Student: The target is 3-hydroxyacyl-[acyl-carrier-protein] dehydratase FabZ.

Target sequence: MSIEEVKKYLPHRHPFLFIDRVTEIREDGLTAIKNVTGNEDYFMGHFPGYPVMPGVLQLEAMAQAGALFVIKKYDLGSKPVYFMAINKVKFRNQVVPGDTLRIEVNLERFGGKVARVHGKGFVGEKLTIEAEMIAMIER

Starting nanobody sequence: DVQLQESGGGLVQAGGSLRLSCAASGSIDRFNIMGWWRQAPGKEREFVARIAPGGFILLADSVKGRFTISIDSAENTLALQMNRLKPEDTAVYYCFAFNRRLYWGQGTQVTVSS

Tutor: Every structure and binding effect discussed here is predicted by computation, not measured.

Student: What does swapping the binder's arginine 50 to serine do?

Tutor: Predicted binding is weaker than for the starting design. Arg50, in CDR2, forms a salt bridge with target Glu60. Serine is short and uncharged, so it probably cannot replace that pairing, and the variant has no reliable placement on the target.

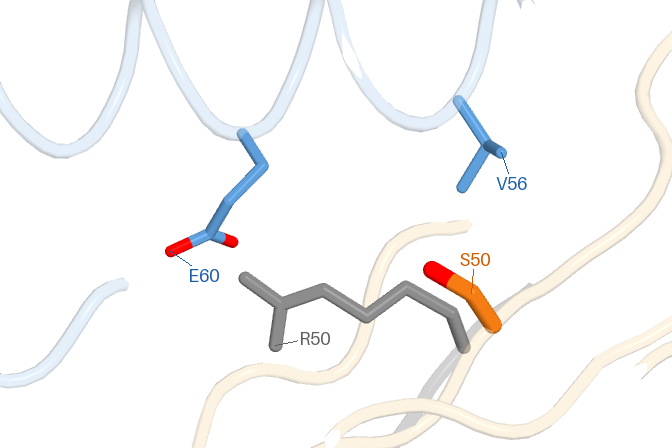
Arginine 50 to serine near target Val56 and Glu60, with the old side chain gray, the new one orange and target residues blue. Throughout, dashed lines are the polar contacts of just the one model drawn; a bond that most other predictions lack is treated as absent in the text.

Student: And arginine 100 to leucine, in CDR3?

Tutor: Predicted affinity is lower. Binder Arg100 rests against target Pro15 and Asp41, forms a salt bridge with that aspartate, and shares a backbone hydrogen bond with target Tyr42. Leucine's contacts are uncertain, but losing the charge is a plausible cost.

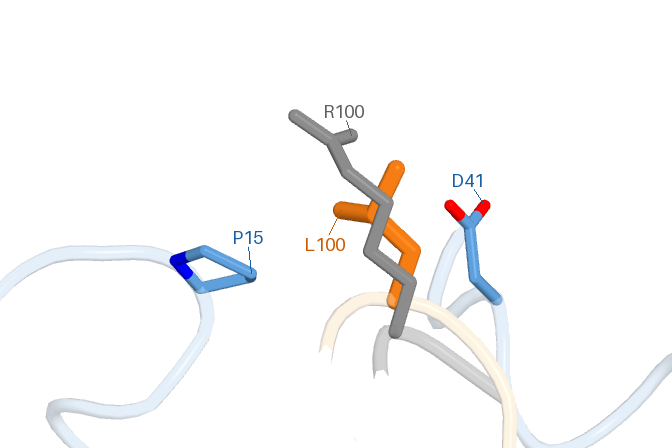
Arginine 100 to leucine, beside target Pro15 and Asp41.

Student: What about arginine 100 to lysine, together with leucine 58 to isoleucine?

Tutor: The pair is expected to reduce affinity, and no dependable bound structure emerges. Lysine keeps the charge but may not meet target Asp41 as arginine does. In CDR2, isoleucine's branching could disturb Leu58's contact with target Ile86. Either swap might be responsible.

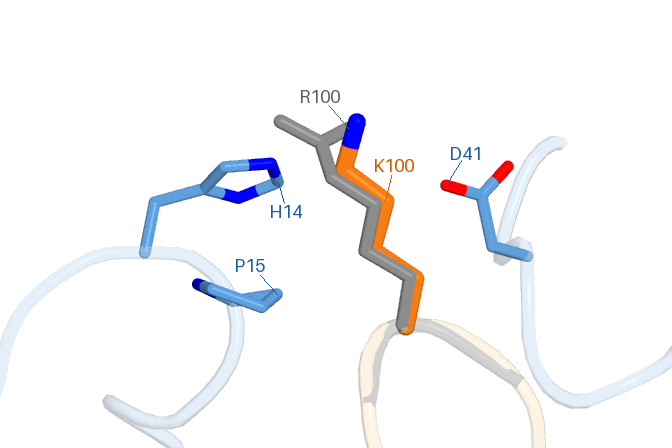
Arginine 100 to lysine, with target His14, Pro15 and Asp41.

Student: In CDR1, how do asparagine 32 to tyrosine and isoleucine 33 to leucine fare?

Tutor: This design is predicted to bind better and becomes the running best. Both old residues touch target Phe16. Their replacements keep that contact, while Tyr32 adds target Pro15 and Leu33 adds target Glu60. Elsewhere, binder Phe56 gains target Pro80, and binder Lys64 gains target Met84. Fuller coverage of the proline and phenylalanine rings may help, though neither swap can claim the credit alone.

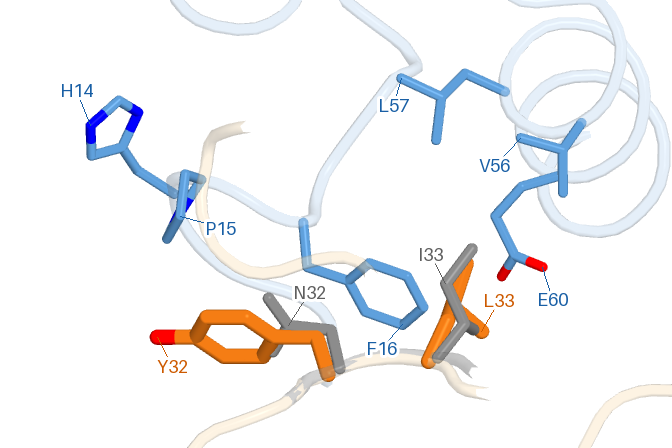
Asparagine 32 to tyrosine and isoleucine 33 to leucine, near target Pro15, Phe16 and Glu60.

Student: Building on that, what of leucine 33 to tryptophan with arginine 101 to phenylalanine?

Tutor: Predicted binding is much weaker, with no trustworthy placement. Tryptophan may crowd Leu33's space by target Phe16 and Glu60. In CDR3, Arg101 lies against target Asp41 and Met44, so phenylalanine also removes a positive charge near an acidic residue.

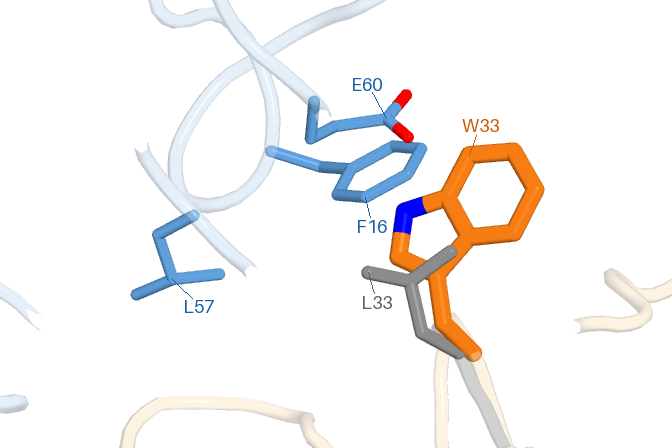
Leucine 33 to tryptophan, laid onto the earlier design's pose, with target Phe16, Leu57 and Glu60.

Student: What happens with proline 53 to arginine?

Tutor: Predicted affinity is higher, so Arg53 joins the running best. Neither residue at this CDR2 position holds a steady target contact, and binder Lys64 loses its contact with target Met84. The contacts do not explain the gain.

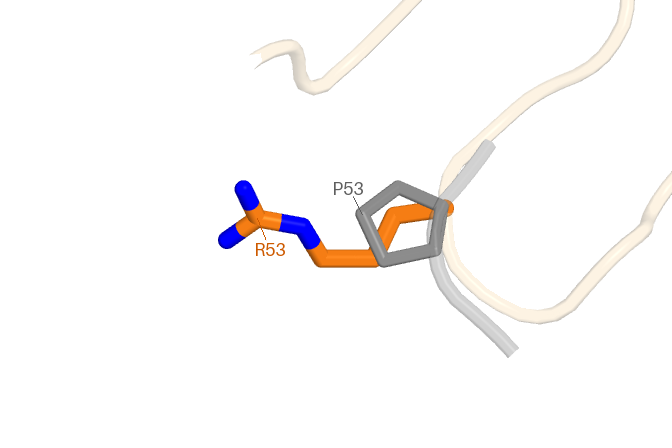
Proline 53 to arginine, with no target residue close enough to draw.

Student: And phenylalanine 56 to glycine?

Tutor: Predicted binding is about the same, so the running best keeps Phe56. Glycine gives up this CDR2 ring's contact with target Tyr82, while binder Phe98 picks up target Tyr42. The ring may be dispensable, or the two changes may offset each other.

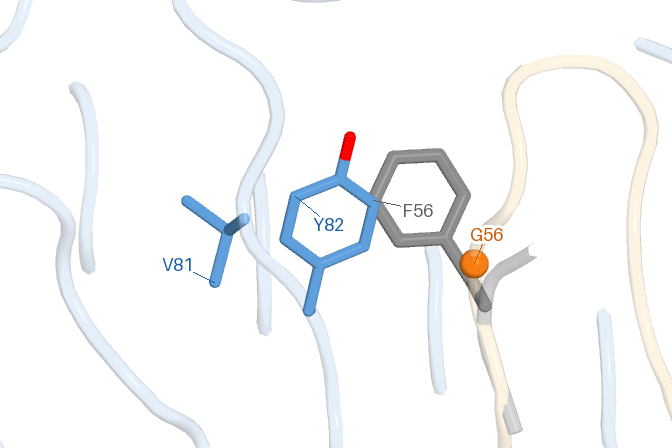
Phenylalanine 56 to glycine, beside target Val81 and Tyr82.

Student: How about methionine 34 to valine plus leucine 58 to methionine?

Tutor: Together they are predicted to boost binding greatly, and both carry forward. Leu58 touches target Phe83, Ala85 and Ile86, whereas Met58 touches target Leu59, Phe83 and Ile86. Flexible methionine may fit this hydrophobic patch better. Position 34, in CDR1, has no steady target contact either way, but could contribute indirectly. Binder Trp104 also gains target Val56, while binder Arg101 loses a hydrogen bond to the backbone of target Met44.

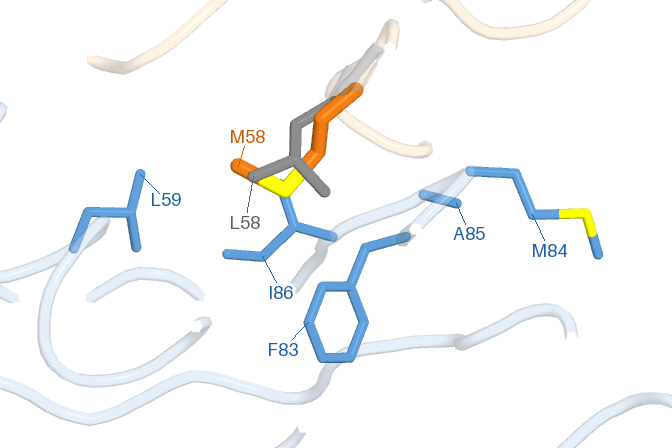
Leucine 58 to methionine, among target Leu59, Phe83, Met84, Ala85 and Ile86.

Student: What follows from phenylalanine 98 to methionine and leucine 102 to glutamine?

Tutor: Predicted affinity is far lower, and the new contacts are uncertain. In CDR3, Phe98 nestles against target Phe16, Phe18 and Leu57, and Leu102 against target Pro54 and Val56. Removing a ring and adding a polar amide probably suits this greasy surface poorly.

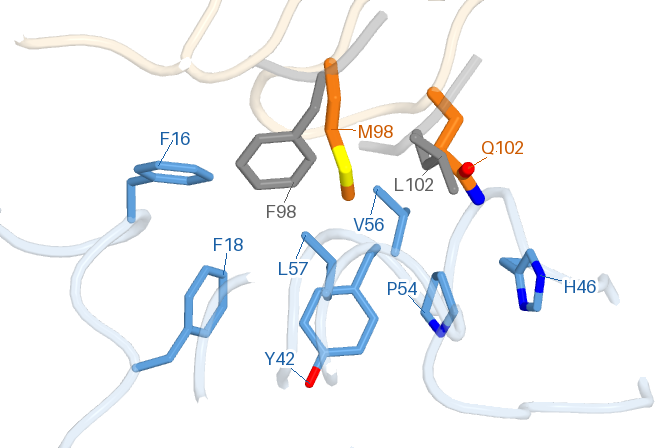
Phenylalanine 98 to methionine and leucine 102 to glutamine, near target Phe16, Phe18, Pro54, Val56 and Leu57.

Student: And phenylalanine 96 to leucine with phenylalanine 98 to valine?

Tutor: That variant is predicted to bind much worse and cannot be placed reliably. Binder Phe96 covers target Val56, next to the patch under binder Phe98. Both replacements are hydrophobic but smaller, suggesting that size or aromatic shape matters at one or both positions.

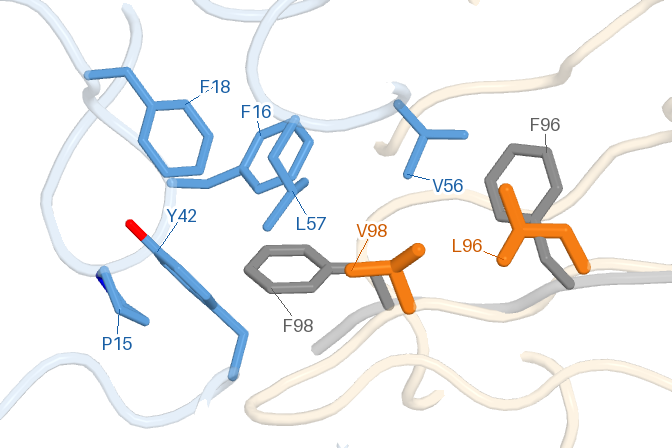
Phenylalanine 96 to leucine and phenylalanine 98 to valine, near target Phe16, Phe18, Val56 and Leu57.

Student: What does the trial of tyrosine 32 to isoleucine and phenylalanine 56 to isoleucine show?

Tutor: These swaps are expected to reduce affinity sharply. Ile32 still touches target Pro15 and Phe16, while Ile56 keeps target Tyr82 but loses target Pro80. Since glycine is tolerated at 56 in an earlier design, losing the tyrosine ring may matter more, though this trial cannot separate the two.

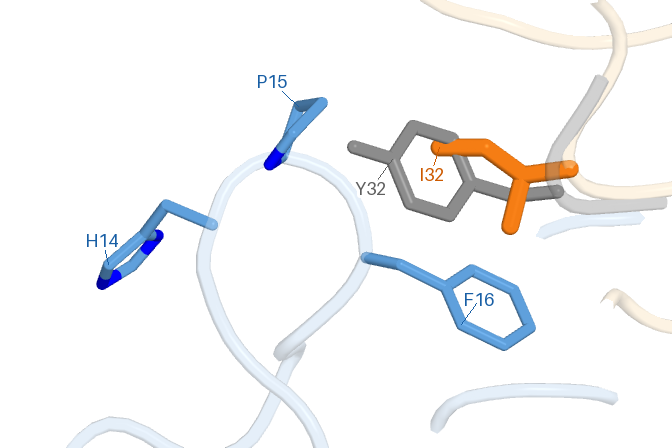
Tyrosine 32 to isoleucine, with target His14, Pro15 and Phe16.

Student: How do phenylalanine 96 to tyrosine and arginine 101 to threonine do?

Tutor: Predicted binding is far weaker. Tyr96 retains target Val56, and Thr101 trades contact with target Met44 for a hydrogen bond to the backbone of target Tyr42. Binder Met58 also loses target Phe83. The cost could come from a hydroxyl in nonpolar surroundings or from losing arginine's reach and charge.

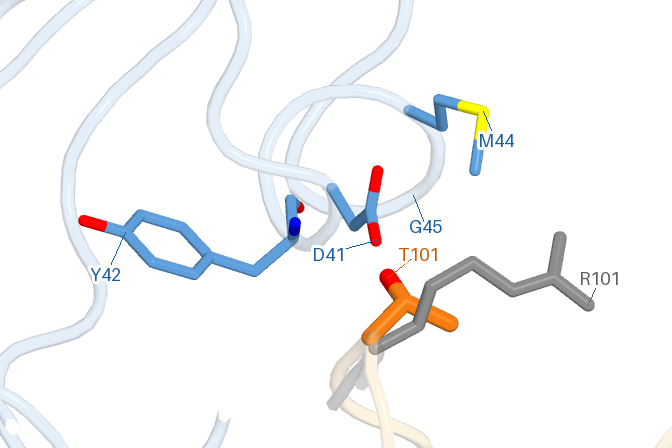
Arginine 101 to threonine, with target Asp41, Tyr42, Met44 and Gly45.

Student: What about leucine 33 to isoleucine alongside arginine 100 to tryptophan?

Tutor: The combination is predicted to diminish binding greatly, leaving no dependable bound structure. Leu33, which touches target Phe16 and Glu60, reverts to the starting residue. Tryptophan cannot form Arg100's salt bridge with target Asp41 and may be too bulky there.

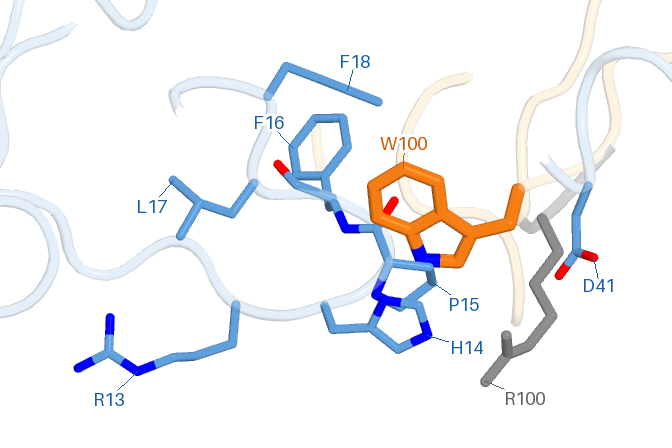
Arginine 100 to tryptophan, laid onto the earlier design's pose, near target His14, Pro15, Phe16 and Asp41.

Student: And isoleucine 57 to threonine?

Tutor: Predicted affinity is much lower. Either residue at this CDR2 position only grazes target Phe83 and Met84. Binder Trp104 loses target Val56, while binder Arg101 regains its hydrogen bond to target Met44. These shifts hardly explain so large a drop; perhaps isoleucine supports the binder's own shape.

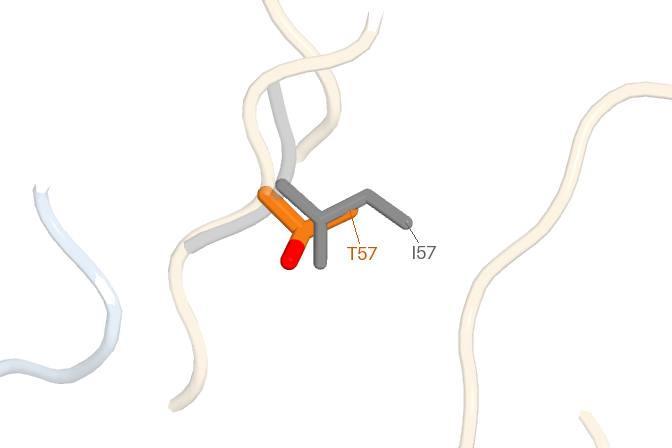
Isoleucine 57 to threonine, with no target residue near enough to draw.

Student: What comes of phenylalanine 56 to tryptophan with arginine 101 to asparagine?

Tutor: It is predicted to bind worse than the running best. Trp56 keeps target Pro80 but loses target Tyr82. Where Arg101 presses against target Met44, the shorter Asn101 only brushes that region. Binder Ala52, Lys64 and Phe98 gain target Phe16, Met84 and Tyr42, respectively, apparently without making up the difference.

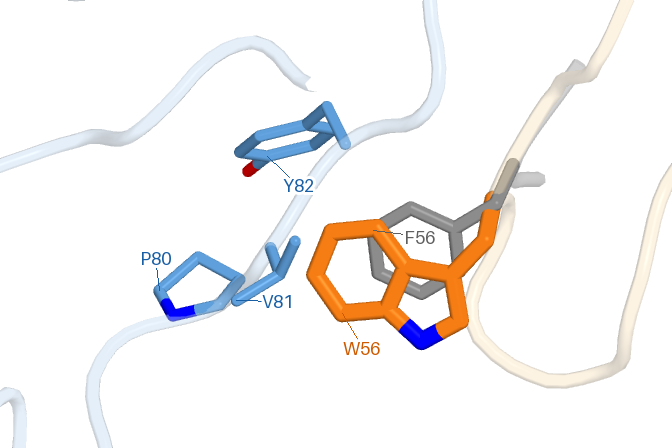
Phenylalanine 56 to tryptophan, beside target Pro80, Val81 and Tyr82.

Student: Which design is best overall?

Tutor: The one carrying Tyr32, Leu33, Val34, Arg53 and Met58, whose predicted binding is far stronger than the starting design's.

Its sequence: DVQLQESGGGLVQAGGSLRLSCAASGSIDRFYLVGWWRQAPGKEREFVARIARGGFIMLADSVKGRFTISIDSAENTLALQMNRLKPEDTAVYYCFAFNRRLYWGQGTQVTVSS

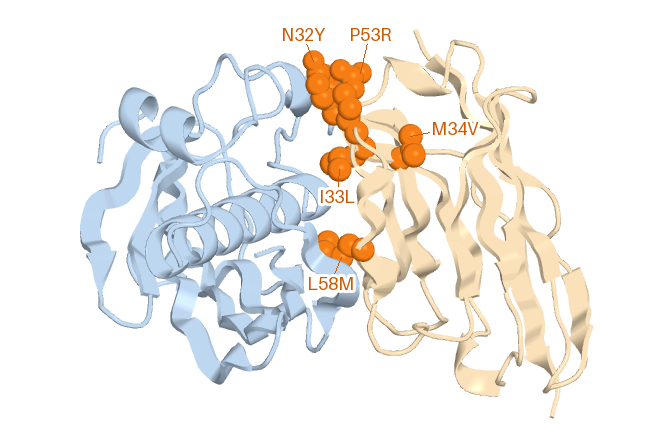
The whole final complex, with the target pale blue, the binder pale orange and side chains that differ from the start as orange spheres.

Student: So what does this target want from a binder?

Tutor: The predictions favor broad hydrophobic coverage. Aromatic Phe96 and Phe98, nonpolar Leu102, and framework Trp37 and Trp104 cover the area around target Val56 and Leu57. Binder Tyr32 and Leu33 join Phe98 on target Phe16, while Met58 and framework Phe47 cover target Leu59 and Ile86. The predictions also favor arginines at binder positions 50 and 100, paired with target Glu60 and Asp41, and a long Arg101 against target Met44. Binder Arg53 and Ile57 are preferred despite little direct contact.

They argue against removing those salt bridges, shrinking the CDR3 rings, adding polar groups to the hydrophobic patch or putting tryptophan at binder position 33 or 100. Several of these lessons come from paired swaps, so each position's share remains uncertain.